Scientist: The target is an Fe2+ or Zn2+ uptake regulation protein from Kerstersia, possibly just one domain of it: MYTEDLTVADVPHESGLTARTKARARTVRQDEPALSRLRDLRLRPTMARIAILQTMEAVAPEPLAAEEVLRHLLLRNVRTGLASVYRILRELEERGIVRREYRPSRNGAKTLHRLVQQHIDRQQDRLMCVECGGTVTLDAPGLRDQLLRLADAQGLSLAGGPLIIQTVCASCSL

The starting design is a 73-residue minibinder: FDGIYYLIEEEFGNMILFELIKSEPSEDSTTLYLENEDDDGDLGYAIVKEYRDSNGEIEYDVISLELSSEYLQ

Structure prediction before any mutation:
Amino acid sequence: MYTEDLTVADVPHESGLTARTKARARTVRQDEPALSRLRDLRLRPTMARIAILQTMEAVAPEPLAAEEVLRHLLLRNVRTGLASVYRILRELEERGIVRREYRPSRNGAKTLHRLVQQHIDRQQDRLMCVECGGTVTLDAPGLRDQLLRLADAQGLSLAGGPLIIQTVCASCSL
Amino acid sequence: FDGIYYLIEEEFGNMILFELIKSEPSEDSTTLYLENEDDDGDLGYAIVKEYRDSNGEIEYDVISLELSSEYLQ
């Protein structure tokens, strides 16, 4: 019987008396945002999936290369490899919460990955006059979703950032 | 995936996510039976004792830890 946990301040657990005494456990909160996302996406939680989501949320809206994602995971002691990071990023992209972005580099195009932040992107959507540069806020519920579906049907994905629709204003069309 | 999850940092520092399979409460602690499934479908197991310390804070002792093959080197 081990009664010292309730009445004695000197707890022997610090001495490492069992085979796994240096392992440490803690609970994961049921409302952890990464868990909630995985549940909504119907993906089994794994440490790698949780850590990738947490990393991308922490740096959002900044995009990351897969190698940068891996570096963040390794710094957090998440044992994984680049192949797993690519696979998880693809899983998240297929479910619409991660978007690829291509950036030129000396060795060709560099693929970056970001969380989709449709709320922020929609706030900066605009119509722009190509003649004078004037802009008007574009408020079109559902348009971005329709564009995503159309692009996906062609094997494409939308690039990140606000939608900018080119127009000619009435003054310039005269 | 409504499960209850625990993080275990094993002795080499690797962070591993385990799912609660069952618990067995006693008068002053609860024994938690945990399971991890790696990407290859191999299972790991942990037994963890949950109890309250003298400050009333919840503490965890890892009683046993059996890692899946993904974590063996």
């Amino acid at each position: 019987m081990y009664t010292e946990d309730l009445t004695v301040a000197d707890v022997p657990h610090e001495s490492g008396l069992t085979a796994r005494t240096k392992a440490r456990a803690r609970t994961v909160r049921q409302d952890e945002p990464a868990l909630s996302r995985l549940r909504d996406l119907r993906l089994r939680p794994t440490m790698a999936r949780i850590a990738i989501l947490q990393t991308m949320e922490a740096v959002a809206p900044e995009p990351l290369a897969a190698e940068e994602v891996l570096r963040h995971l390794l710094l957090r002691n998440v044992r994984t490899g680049l192949a797993s990071v690519y696979r998880i990023l693809r899983e998240l992209e297929e479910r619409g919460i991660v978007r690829r972005e291509y950036r030129p580099s000396r060795n060709g195009a560099k693929t970056l990955h970001r969380l989709v932040q449709q709320h922020i992107d929609r706030q900066q959507d605009r119509l722009m006059c190509v003649e004078c540069g004037g802009t008007v806020t574009l408020d079109a519920p559902g348009l971005r979703d329709q564009l995503l579906r159309l692009a996906d049907a062609q094997g494409l994905s939308l690039a990140g950032g606000p939608l900018i629709i080119q127009t000619v204003c009435a003054s310039c069309s005269l | 995936f409504d499960g209850i999850y625990y993080l275990i940092e094993e002795e080499f520092g690797n962070m591993i996510l385990f799912e609660l399979i069952k618990s067995e409460p006693s008068e002053d602690s609860t024994t938690l039976y945990l399971e991890n499934e790696d990407d290859d479908g191999d299972l790991g197991y942990a037994i963890v004792k949950e109890y309250r310390d003298s400050n009333g804070e919840i503490e965890y002792d890892v009683i046993s830890l059996e890692l899946s093959s993904e974590y063996l080197q």

Where do they meet?

Colleague: The binder's first strand pairs with the target's Arg24 to Val28. Its second strand lies against target Pro45, Thr46, Met47, Ile50 and Asn77, and its loops reach target Arg39, Arg79 and Arg87. Every structure and binding outcome here is computed, not measured.

Scientist: Call the best design so far the reference. In the first round, do threonine in place of Asp39 and serine in place of Asp61 make a better or worse binder?

Colleague: A far worse one, by prediction. Binder Asp39 forms a salt bridge with target Arg87, while Asp61 has no steady contact, and the variant finds no reliable pose. Removing negative charge beside an arginine-rich site may hurt, but the two substitutions can't be separated.

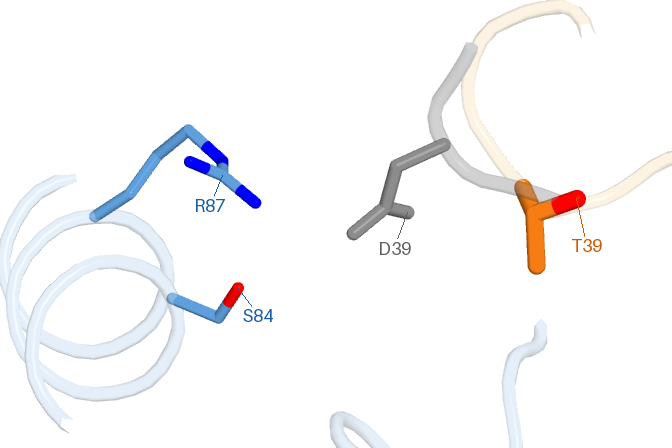
Threonine in place of Asp39, overlaid on the earlier pose near target Ser84 and Arg87, with old side chains gray, new ones orange and target residues blue. These views use one predicted model apiece and draw its polar contacts as dashes; the discussion ignores those that don't recur across predictions.

Scientist: Would asparagine in place of Asp2, with lysine in place of Glu70, beat the reference?

Colleague: Most likely, yes, so this becomes the reference. Binder position 2 grazes target Arg39 before and after. Glu70 only brushes target Arg79, whereas Lys70 hydrogen-bonds to it through the backbone. Binder Asp39 trades its salt bridge for a backbone hydrogen bond to target Arg87 and gains contact with target Thr46. The loops may simply sit better, though neither substitution can take the credit alone.

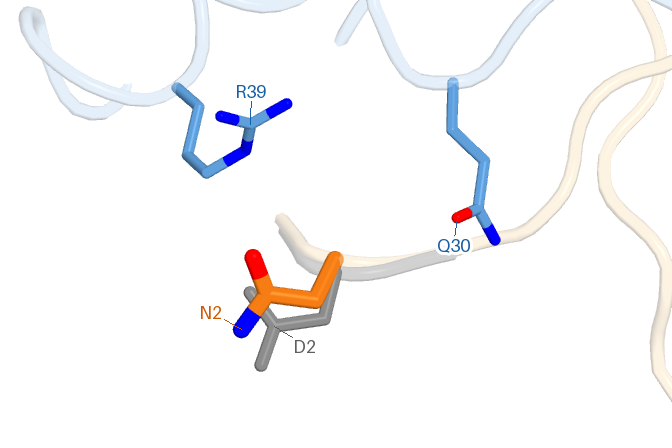
Asparagine in place of Asp2, near target Gln30 and Arg39.

Scientist: What happens to binding with phenylalanine in place of Tyr6?

Colleague: Predicted binding increases, and we keep the substitution. In the reference, this first-strand tyrosine rests on target Thr27. The phenylalanine covers target Arg26 too, as the pose shifts and binder Tyr60 leaves that arginine. A ring suits the hydrocarbon part of an arginine, so the gain may come from better seating.

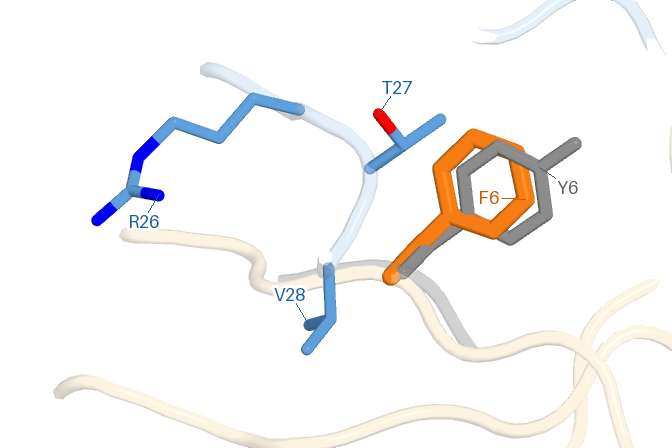
Phenylalanine in place of Tyr6 beside target Arg26, Thr27 and Val28, with the old binder overlaid on the new pose.

Scientist: Does it bind more tightly with alanine in place of Gly3, glutamine in place of Leu20 and leucine in place of Ile21?

Colleague: No, predicted binding is far weaker. Binder Gly3 makes a backbone hydrogen bond to target Gln30, the two second-strand residues have no lasting contact, and the variant has no dependable pose. The loop may need glycine's flexibility, or the strand substitutions may disturb the binder's fold.

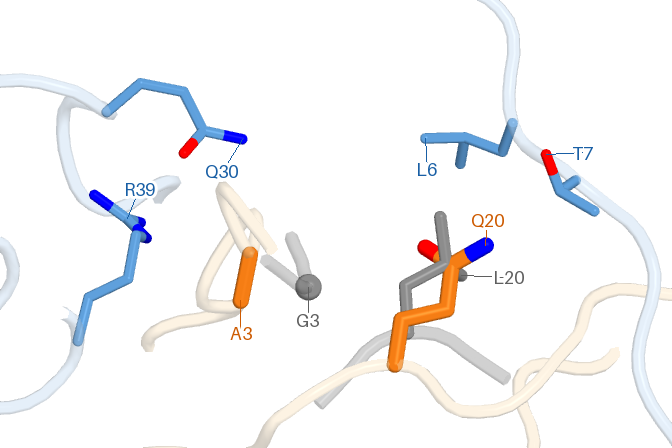
Alanine in place of Gly3 and glutamine in place of Leu20, overlaid on the earlier pose with target Leu6, Thr7, Gln30 and Arg39.

Scientist: Briefly, glutamine in place of Met15 and binding?

Colleague: No predicted effect, so the reference stays. Both residues lie against target Met47 and Asn77 and pair backbone to backbone with Asn77. Glutamine is about as long as methionine, and its polarity seems acceptable here.

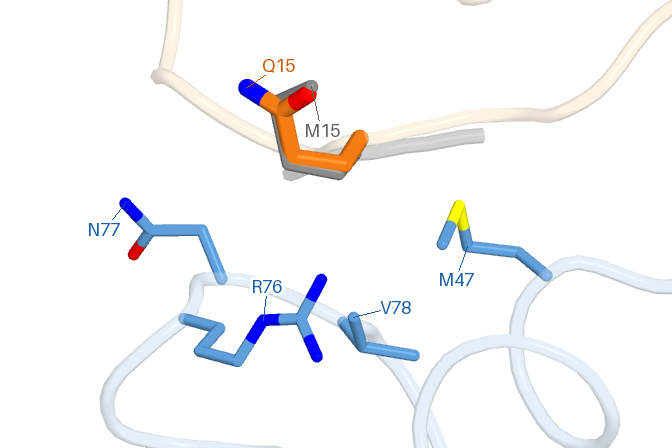
Glutamine in place of Met15, with target Met47, Arg76, Asn77 and Val78.

Scientist: Better or worse with isoleucine in place of Leu7, asparagine in place of Ile8 and tyrosine in place of Glu9?

Colleague: Far worse, as modelled. In the reference, binder Leu7 and Glu9 pair with the backbones of target Arg26 and Arg24, and Ile8 sits on target Ala25. No convincing pose remains. Putting a polar side chain with poor strand preference against that alanine is a plausible cause, but this round doesn't isolate it.

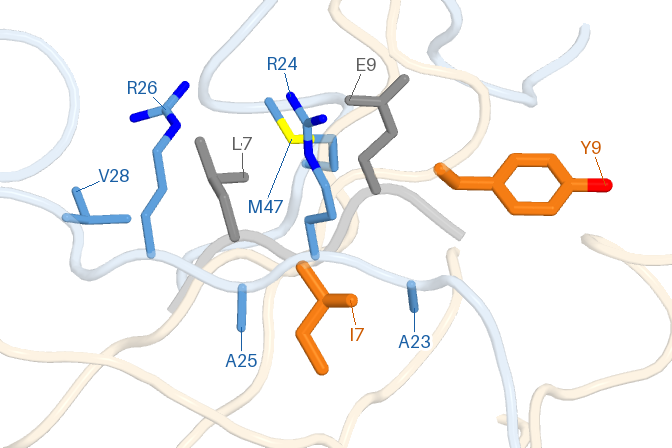
Isoleucine in place of Leu7 and tyrosine in place of Glu9, overlaid on the earlier pose along target Ala23 to Arg26, Val28 and Met47.

Scientist: Would tryptophan in place of Leu20, with methionine in place of Leu65, outdo the reference?

Colleague: Probably not; it is predicted to fall short. Binder position 20 has no regular contact either way, and position 65 still just grazes target Ala23. The pose moves, though, and binder Val62 comes off target Arg24. The bulky tryptophan could be acting indirectly through the fold.

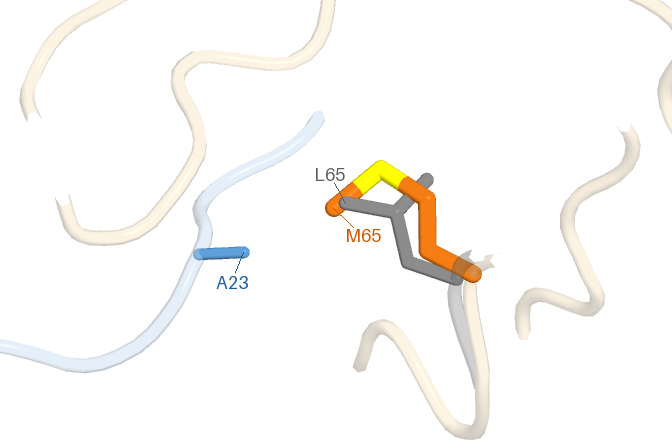
Methionine in place of Leu65 near target Ala23, with the old binder overlaid on the new pose.

Scientist: Suppose I introduce isoleucine in place of Leu7, asparagine in place of Glu10 and glutamine in place of Met15?

Colleague: Computed binding increases, and all three enter the reference. Binder Ile7 keeps leucine's contacts with target Arg26, Val28 and Met47, Gln15 keeps methionine's, and position 10 still only skims target Ala23. Binder Gln73 settles against target Arg79 while Tyr60 leaves target Ala25. These contacts don't clearly explain the gain, and Gln15 alone was neutral.

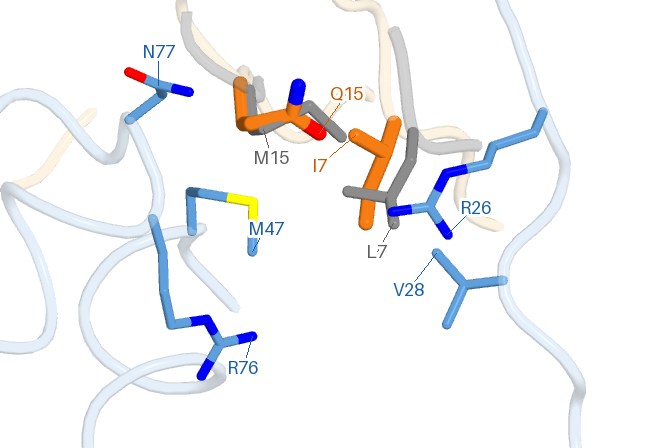
Isoleucine in place of Leu7 and glutamine in place of Met15, with target Arg26, Val28, Met47, Arg76 and Asn77.

Scientist: Is binding tighter with threonine in place of Ile4 and tryptophan in place of Glu37?

Colleague: No, it is predicted to be essentially unchanged, so neither is kept. Binder position 4 hardly reaches target Gln30 in either form. Trp37, like the glutamate, lies against target Arg44 and hydrogen-bonds to it through the backbone, which may be why the charge seems dispensable. Binder Gln15 loses target Met47 without evident cost.

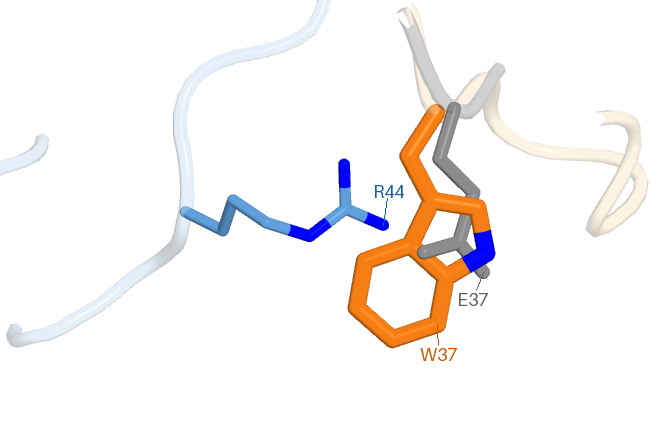
Tryptophan in place of Glu37, beside target Arg44.

Scientist: And methionine in place of Phe1, with tyrosine in place of Phe6?

Colleague: No effect is predicted. Binder Met1 keeps the backbone hydrogen bond to target Arg39 and the packing on Arg42. Tyr6 covers target Arg26 and Thr27 as phenylalanine does, and binder Gln15 gains a hydrogen bond to Arg26. Either ring seems workable in this setting, so phenylalanine's earlier gain probably isn't a simple penalty on the hydroxyl.

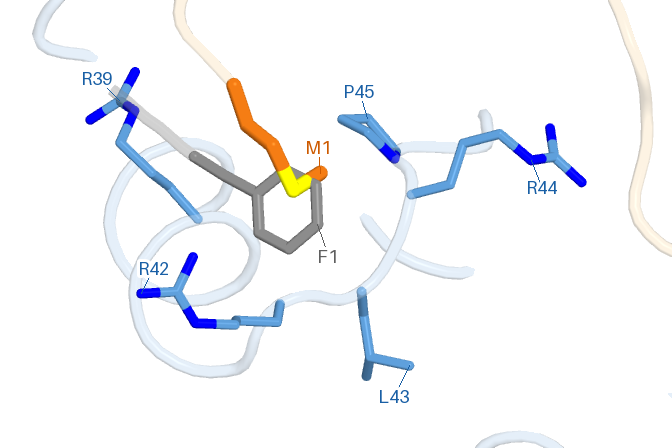
Methionine in place of Phe1, with target Arg39 and Arg42 to Pro45.

Scientist: How would you assess arginine in place of Glu9, arginine in place of Gly13 and valine in place of Gln15?

Colleague: It stays comparable in the predictions. Binder Arg9 and Val15 preserve the backbone pairing with target Arg24 and Asn77, Val15 still meets target Met47, and position 13 remains at the fringe of Asn77. Binder Ile7 loses its packing on target Arg26. Even a charge reversal is tolerated, suggesting that position 9 works through its backbone.

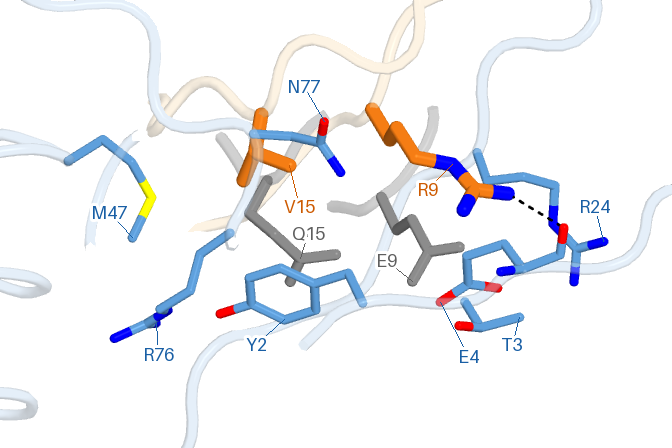
Valine in place of Gln15 and arginine in place of Glu9, with target Tyr2 to Glu4, Arg24, Met47, Arg76 and Asn77.

Scientist: Would proline in place of Glu9 beat the reference?

Colleague: Probably not; its modelled binding falls short. The backbone pairing with target Arg24 dwindles to a light touch, as fits a residue with no amide hydrogen to donate. Binder Phe6 also loses target Arg26, and Gln15 loses target Met47. New bonds from binder Glu59 to target Arg24 and from Tyr60 to target Ala25 apparently don't compensate.

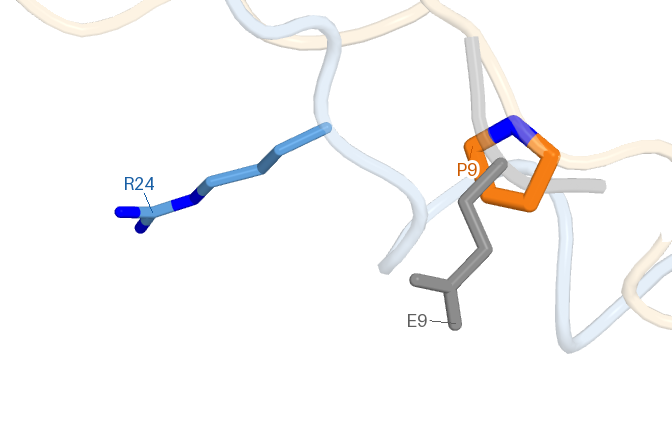
Proline in place of Glu9, beside target Arg24.

Scientist: What happens with isoleucine in place of Leu65?

Colleague: Predicted binding stays put. This fifth-strand leucine only brushes target Ala23, and isoleucine makes no steady contact, so there seems little to lose. Binder Asn14 picks up target Arg79 to no clear benefit.

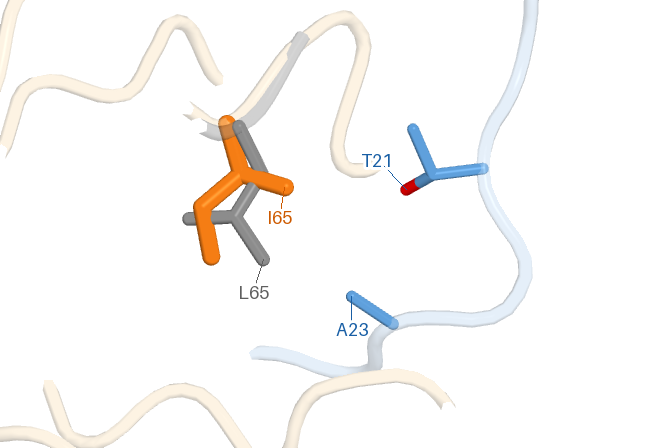
Isoleucine in place of Leu65, near target Thr21 and Ala23.

Scientist: Does leucine in place of Ile7 bind more tightly?

Colleague: No, computed binding is much the same, so isoleucine stays. Leucine keeps the backbone pairing with target Arg26 and the packing on Arg26 and Met47, though it misses Val28. Either hydrophobic shape seems to serve, so Ile7 alone is unlikely to explain the earlier three-substitution gain.

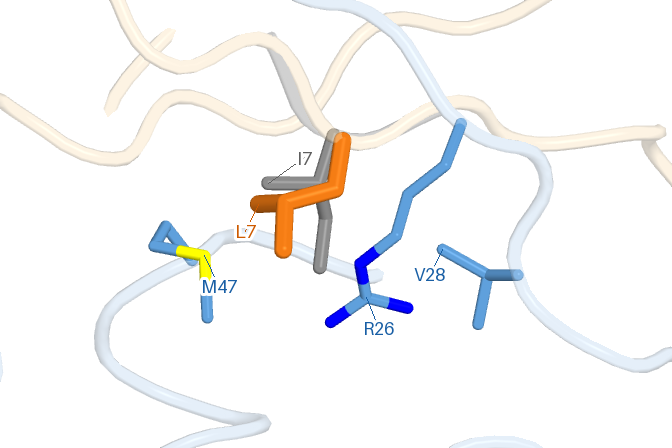
Leucine in place of Ile7, with target Arg26, Val28 and Met47.

Scientist: Briefly, lysine in place of Ile7, leucine in place of Ile16 and arginine in place of Lys70?

Colleague: They impair predicted binding. Binder Lys7 keeps the backbone pairing but no longer packs on target Arg26. Position 16 still grazes target Met47, and position 70 keeps its backbone bond to target Arg79. A positive charge between an arginine and the hydrophobic Val28 and Met47 is my main suspect, though it isn't tested alone.

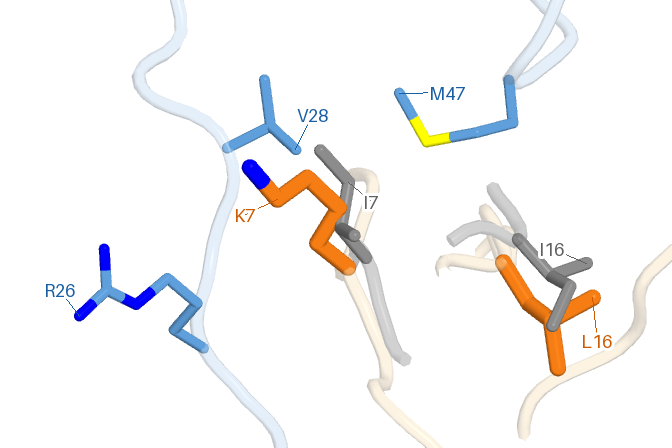
Lysine in place of Ile7 and leucine in place of Ile16, with target Arg26, Val28 and Met47.

Scientist: Does aspartate in place of Ile8 make a better or worse binder?

Colleague: A much worse one, the predictions say. Binder Ile8 rests on target Ala25, and with aspartate no credible pose emerges. Charge probably suits neither that small nonpolar partner nor the middle of the paired strand. The variant containing Asn8 also lost its pose, which fits a need for a hydrophobic strand former.

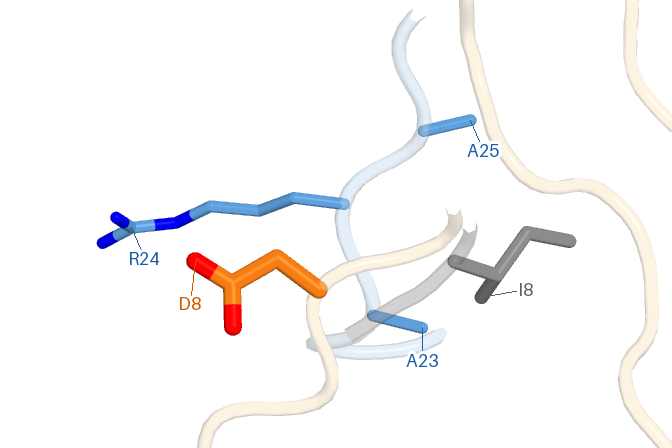
Aspartate in place of Ile8, overlaid on the earlier pose by target Ala23, Arg24 and Ala25.

Scientist: Would leucine in place of Ile7, with leucine in place of Ile63, come out ahead?

Colleague: Probably not; they are expected to be even. Binder Leu7 again holds target Arg26 and Met47 without Val28. Position 63 goes from no steady contact to skimming target Arg20, apparently too little to matter.

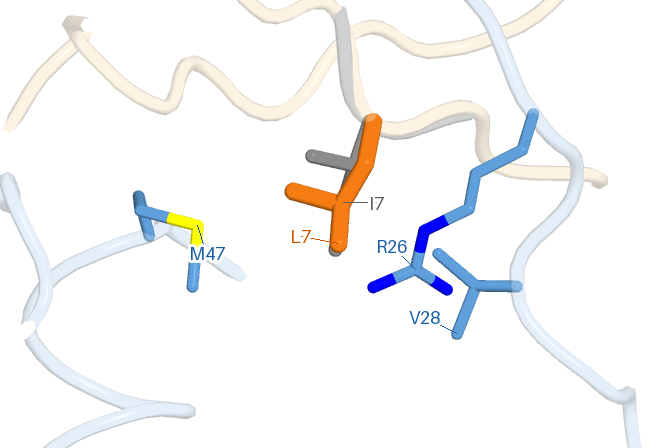
Leucine in place of Ile7, with target Arg26, Val28 and Met47.

Scientist: What happens with glutamine in place of Phe6?

Colleague: Predicted binding decreases sharply. The ring's packing on target Arg26 and Thr27 gives way to hydrogen bonds with Arg26 and packing on Arg26 and Met47. The pose shifts: binder Ile4 takes over the pairing with target Val28, and Tyr5 loses both Val28 and Leu35. The strand seems to slip out of register, suggesting that the ring helps position it.

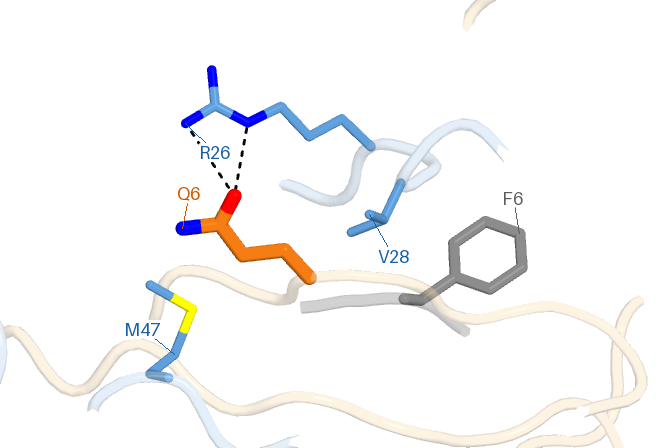
Glutamine in place of Phe6 with target Arg26, Val28 and Met47, the old binder overlaid on the new pose.

Scientist: Which design is best overall?

Colleague: The one carrying Asn2, Phe6, Ile7, Asn10, Gln15 and Lys70. It has a confidently modelled interface and is predicted to bind far better than the start: FNGIYFIIENEFGNQILFELIKSEPSEDSTTLYLENEDDDGDLGYAIVKEYRDSNGEIEYDVISLELSSKYLQ

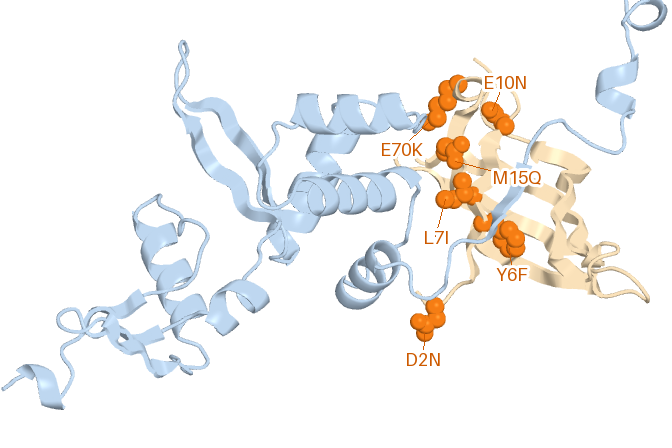
The final complex, target pale blue and binder pale orange, with side chains that differ from the start as orange spheres.

Scientist: So what does this target want from a binder?

Colleague: The predictions favor a strand paired in register with target Arg24 to Val28. On the binder, that means an aromatic ring at position 6, isoleucine or leucine at 7, a hydrophobic residue such as isoleucine at 8, and a backbone free to hydrogen-bond at 9. Position 15 pairs with target Asn77 and accepts methionine, glutamine or valine.

Binder Tyr5 and Leu17 cover the patch around target Pro45, though neither is varied. Binder Asp39 and Asp40 engage target Arg87, and the tail from Lys70 onward meets target Arg79.

The predictions argue against glutamine at binder position 6, aspartate at 8 and proline at 9. Less certainly, since they come from combined substitutions, they also discourage lysine at 7 and replacing Gly3, Leu20 or Asp39.